# Mutations in a nanobody against a bacterial KH domain-containing protein

Target, a bacterial KH domain-containing protein: MDVEKLIRDIVNPLVDNKDAIMIRQMPSGEENEVIMLVIGESNDIARLIGRGGSVADSIRKVVSVAGKLNDKRIRIKFESFESANLE

Starting nanobody (both chains numbered sequentially): DVQLVESGGGLVQPGGSLRLSCAASGDILGVWIVGWYRQAPGKQRELVATIFDDDFTNYADSVKGRFTISRDNAKNTVYLQMNSLRPEDTAVYYCNALKRLDGGRNPQYWGQGTLVTVSS

Predicted starting complex, target first:
Amino acid sequence: MDVEKLIRDIVNPLVDNKDAIMIRQMPSGEENEVIMLVIGESNDIARLIGRGGSVADSIRKVVSVAGKLNDKRIRIKFESFESANLE
Amino acid sequence: DVQLVESGGGLVQPGGSLRLSCAASGDILGVWIVGWYRQAPGKQRELVATIFDDDFTNYADSVKGRFTISRDNAKNTVYLQMNSLRPEDTAVYYCNALKRLDGGRNPQYWGQGTLVTVSS
């Protein structure tokens, strides 16, 4: 199972700069748990989180189904960086 | 702040190789990710390769197997080895450093770019 590709396919339609999205799998220190770190521009990450975290919750629910099929608990963390524009 | 200086760009024939360098100076404590981006005329800047502070690397699909990012911590320099170059690799290549700071702000810093032209 390619969790990175799944997350990328979900988030790409929701962001303005999909080519600046970085996704990395990190160990969490817990067996059978992985952290998927999603890093992007501030406006894009804000959109991926959504009001009250509603978009992020939906993304997490979809991804958790895939994780259960492989006996893994998948946690998604979002991080942002400042815009790349030179202003 | 962090200052980044790219070098190594130039004109090369298809199939050739170049090695880009990104030398970092200034307040480099806390630099988390160093990346190479490129921007061809009329296109958005796109991520090419990244290297994390623990040497984890990632590559765009279009360059996998042809480009290699690496780091020399003694020189505070990140390299992009570009092999099997194609005309579509023609772009200005920018180095980017992302710092990880307390409080959730992750500022980024850009170099001025180095031009790579791949042409017959």

All structures and binding effects described here, however plausible, were computed rather than measured.

## Trial 1: D54E

Following D54E, predicted binding was reduced relative to the template (the best design so far, here the starting nanobody). Binder D54, in CDR2, had formed a salt bridge with R24 on a target strand. Glutamate kept the charge and added a methylene group, yet the variant could not be placed reliably on the target, suggesting that charge alone was insufficient.

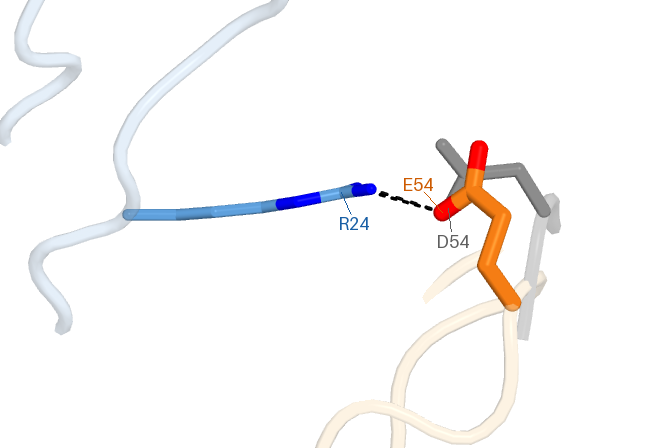
Binder D54E near target R24, with the old side chain in gray, the new one in orange and the target's residue in blue. Each close-up shows one of several predicted models, with close polar atoms joined by dashes; a bond that most other predictions lack is treated as absent in the text.

## Trial 2: R105G

After R105G, the binder was expected to bind about as before. Binder R105, in CDR3, had been paired with target E82 in a salt bridge, whereas glycine only grazed that residue. Binder T50 also lost its contact with target M22. The ion pair apparently contributed little overall, and the template was retained.

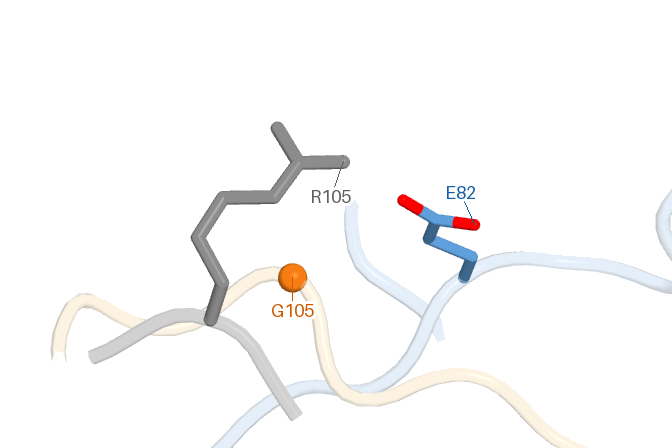
Binder R105G beside target E82.

## Trial 3: P107G

P107G left the modelled interaction essentially unchanged. Proline and glycine at this CDR3 position both made only marginal contact with target E82. Because proline restricts the backbone and glycine frees it, the result suggested that rigidity here mattered little. The mutation was not kept.

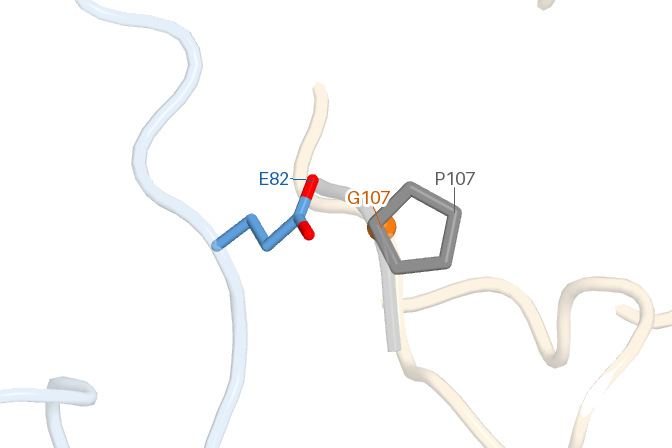
Binder P107G with target E82.

## Trial 4: D54W

The D54W variant was predicted to engage the target about as strongly as the template did. The salt bridge to target R24 disappeared, tryptophan found no lasting partner, and the binder shifted. Binder W32 gained contact with target M26, while binder F56 left target R24 and binder Q108 lost its packing and hydrogen bond with target E82. The altered pose may have compensated for the missing ion pair, but the template stayed in place.

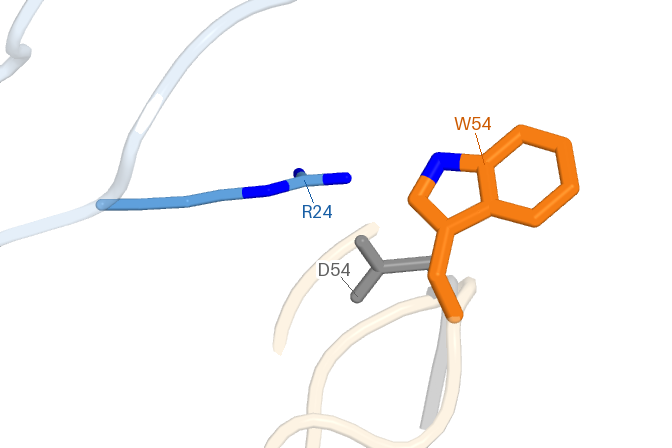
Binder D54W and target R24, with the old binder laid onto the new pose.

## Trial 5: W32M

Relative to the template, W32M weakened the predicted association. Binder W32, in CDR1, had rested on target L37 and I39, two aliphatic strand residues. Methionine gave no dependable model of the complex. Although also hydrophobic, it is narrower and more flexible, and may have covered this patch less well than the indole ring.

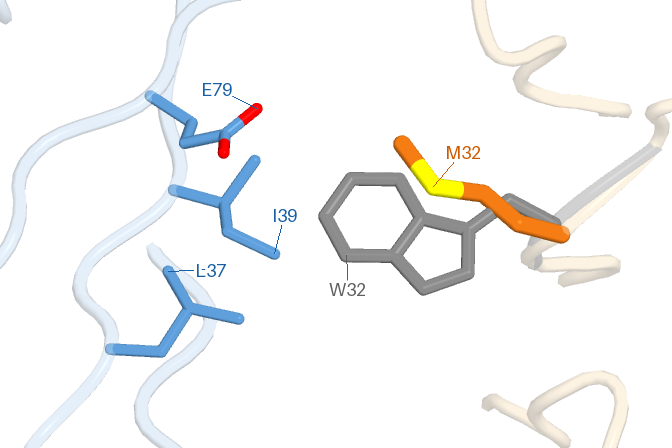
Binder W32M with target L37, I39 and E79, the variant laid onto the earlier design's pose.

## Trial 6: F56Y

F56Y amounted to an upgrade in computed binding and was carried forward. Both aromatic rings at this CDR2 position lay against target R24. Elsewhere, binder N58 gained a hydrogen bond to target E4, and binder Q108 stopped packing against target E82. Tyrosine's hydroxyl may suit the polar surroundings of an arginine, but no new contact from it explained the gain.

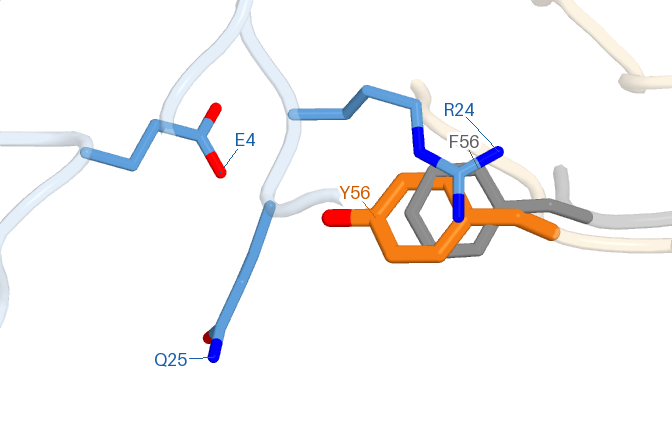
Binder F56Y with target E4, R24 and Q25.

## Trial 7: V34M+F52W

Following V34M+F52W, predicted binding was enhanced, and the double mutant became the template. Binder position 34, in CDR1, had no persistent target contact as either residue. In CDR2, binder F52 had lain against target R24, and the larger W52 also reached target M26 and L37.

Binder Q44 and R45 gained contacts with target N17, and binder G104 formed a backbone hydrogen bond with target S80. Binder N58 lost its hydrogen bonds to target E4 and I23, and binder E46 its packing against target D19. Broader hydrophobic coverage was a plausible cause, although this trial alone could not separate the mutations.

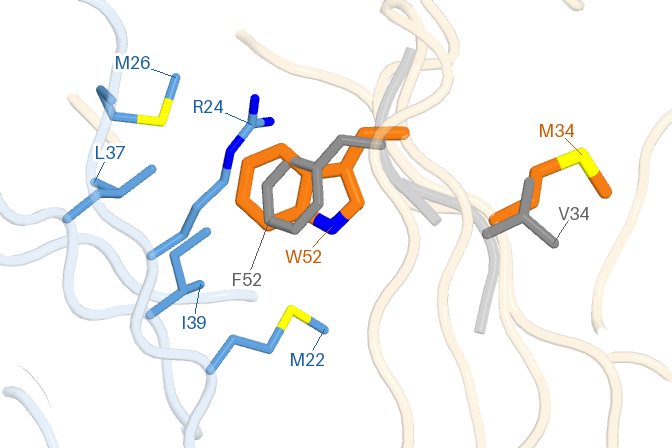
Binder V34M+F52W with target M22, R24, M26, L37 and I39.

## Trial 8: D54N

After D54N, the binder was expected to bind far more loosely. Asparagine is nearly the same size as binder D54 but lacks the charge that paired with target R24, and no trustworthy pose emerged. The charge therefore seemed important in this binding mode, although D54W had earlier been tolerated without it in a shifted pose.

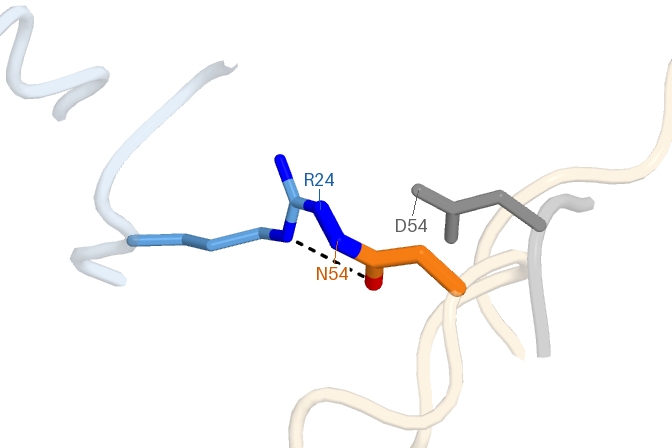
Binder D54N near target R24.

## Trial 9: W52F

The reversion W52F weakened the modelled interaction. Phenylalanine still met target R24 but no longer reached target M26 or L37. Since binder M34 remained, this trial isolated position 52 and supported a benefit from the larger ring, probably through burial of these nonpolar side chains. Binder W52 was retained.

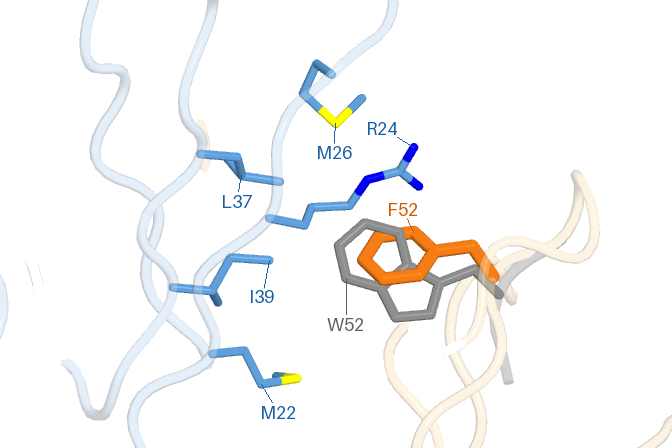
Binder W52F with target M22, R24, M26, L37 and I39.

## Trial 10: Q108K

The Q108K variant was predicted to engage the target about as strongly as the template did. Like glutamine, lysine at this CDR3 position leaned on target F81 and made backbone-to-backbone hydrogen bonds with target E82 and A84. Binder N106 and W110 gained contacts with target F81 and N85, respectively, while binder Q44 and R45 left target N17, and binder E46 was no longer close to the like charge of target D19. Main-chain bonding and a long side chain, common to both residues, probably explained the tolerance. The mutation was not adopted.

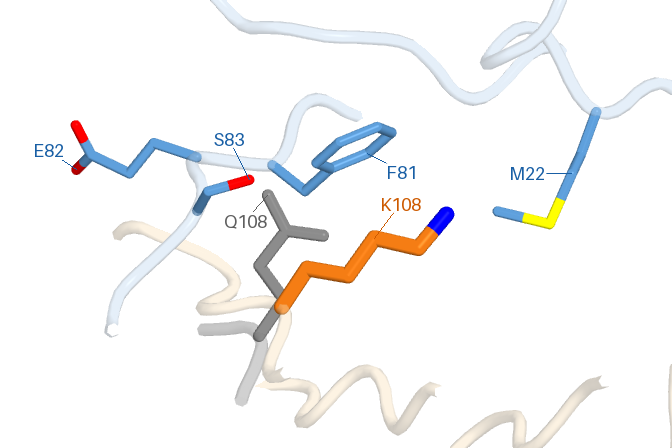
Binder Q108K with target M22, F81, E82 and S83.

## Trial 11: N106G

Relative to the template, N106G weakened the predicted association. Binder N106, in CDR3, had hydrogen-bonded to target E79 and the backbone of target S80, and its own backbone had paired with target S80 and E82. Glycine maintained none of this. The bond from binder G104 to target S80 and the contact from binder Y109 to target A84 also vanished, although binder W52 gained target I39. Asparagine appeared to hold CDR3 along the target strand in a way that flexible glycine could not.

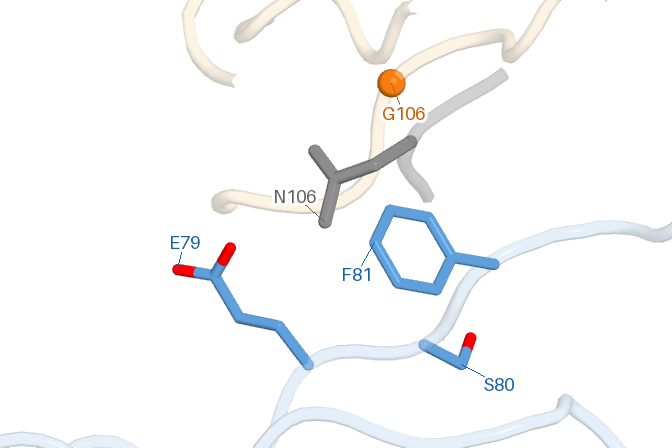
Binder N106G with target E79, S80 and F81.

## Trial 12: R100F

R100F amounted to a large downgrade in computed binding. Binder R100, in CDR3, had formed a salt bridge with target E79, and with phenylalanine the complex could not be modelled with confidence. An uncharged ring cannot replace that ion pair and may also have fitted poorly. Unlike the arginine at binder position 105, this one appeared important.

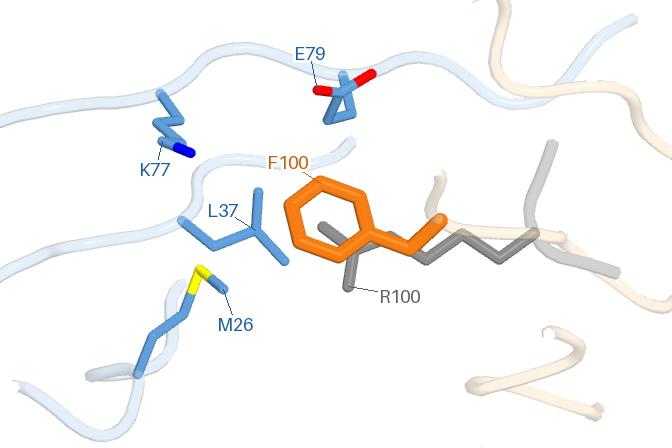
Binder R100F with target M26, L37, K77 and E79.

## Trial 13: P107L

Following P107L, predicted binding was greatly enhanced, and this variant became the template. Whereas binder P107 had only brushed target E82, leucine settled against A84 in a target loop. Binder N106 gained contact with target F81, while binder Q44 and R45 lost theirs with target N17. Since glycine had made little difference on an earlier template, the benefit probably came from leucine's nonpolar side chain rather than merely from removing proline.

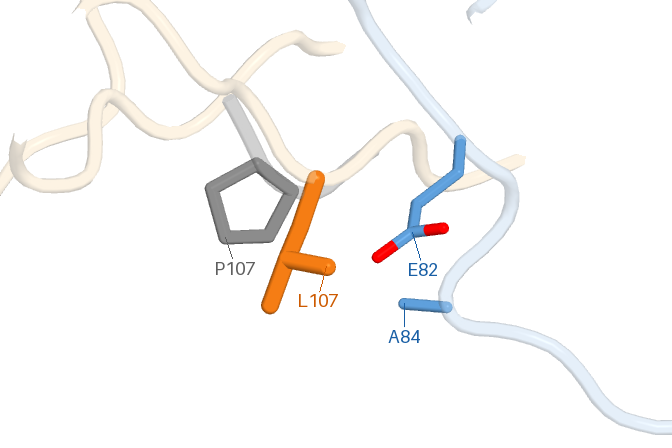
Binder P107L with target E82 and A84.

## Trial 14: Y109L

After Y109L, the binder was expected to bind much as before. Binder Y109, in CDR3, had rested on target A84, which leucine scarcely reached. Binder Q108 and W110 gained hydrogen bonds to target S83, while framework residue L47 lost its backbone bond with target D19. These changes may have offset one another, and the template was retained.

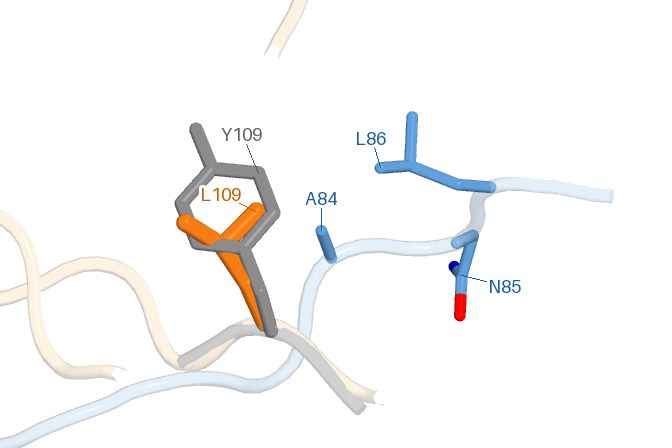
Binder Y109L with target A84, N85 and L86.

## Trial 15: D54S

D54S weakened the modelled interaction. Serine still reached target R24, but through a hydrogen bond in place of the salt bridge made by binder D54. A neutral hydroxyl was apparently an incomplete substitute for the carboxylate in this pose, and aspartate was kept.

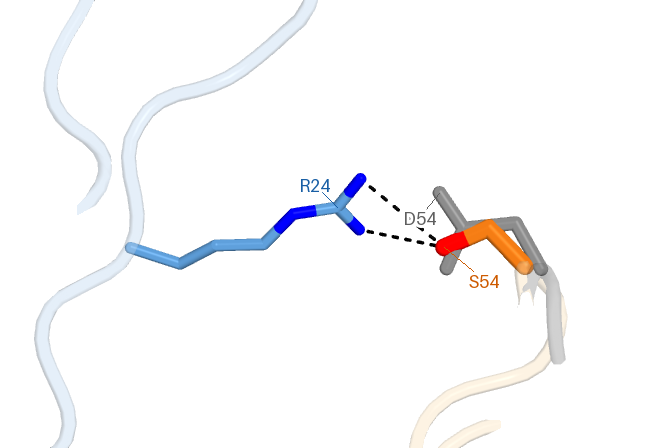
Binder D54S beside target R24.

## Trial 16: W32V+Y56L

The W32V+Y56L variant was predicted to engage the target far less strongly than the template did. Binder W32 had covered target I39, and binder Y56 had flanked target R24. With both rings replaced by smaller aliphatic groups, no reliable pose was obtained. The loss could not be assigned to either mutation, although it was consistent with the earlier W32M result.

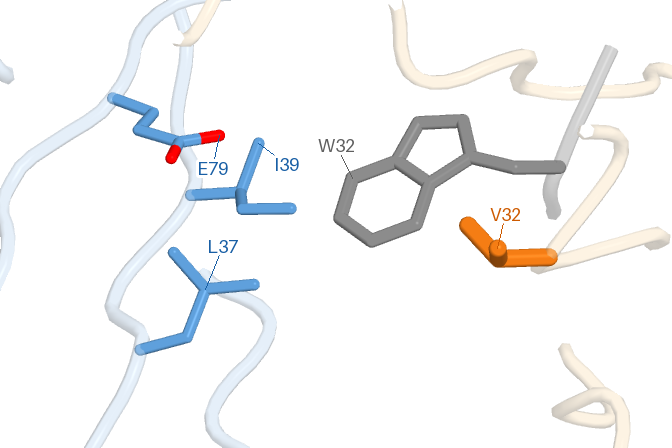
Binder W32V with target L37, I39 and E79.

## Best design and target preferences

The best design carried V34M+F52W+F56Y+P107L. It had a confidently modelled interface and was predicted to bind far better than the starting nanobody.

Final sequence: DVQLVESGGGLVQPGGSLRLSCAASGDILGVWIMGWYRQAPGKQRELVATIWDDDYTNYADSVKGRFTISRDNAKNTVYLQMNSLRPEDTAVYYCNALKRLDGGRNLQYWGQGTLVTVSS

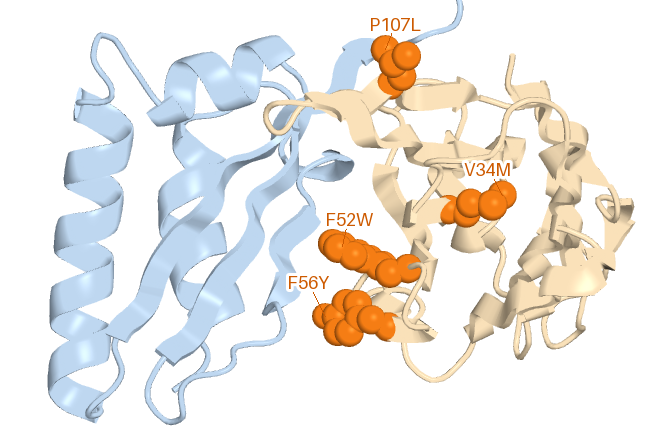
The whole final complex, with the target in pale blue, the binder in pale orange and side chains that differ from the start as orange spheres.

The predictions favored large aromatic side chains over the target surface formed by R24, M26, L37 and I39: tryptophan at binder positions 32 and 52, and tyrosine at 56. They also favored two ion pairs, binder D54 with target R24 and binder R100 with target E79. Along target residues 79–84, the preferred CDR3 combined backbone pairing with a hydrogen-bonding asparagine at 106 and a nonpolar leucine at 107.

Binder positions 105, 108 and 109 tolerated the substitutions tried, and the contribution of binder M34 was not established. The predictions argued against smaller side chains at binder positions 32 and 52, glycine at 106 and phenylalanine at 100. At binder position 54, glutamate, asparagine and serine were all disfavored, and tryptophan only matched aspartate, in a different pose.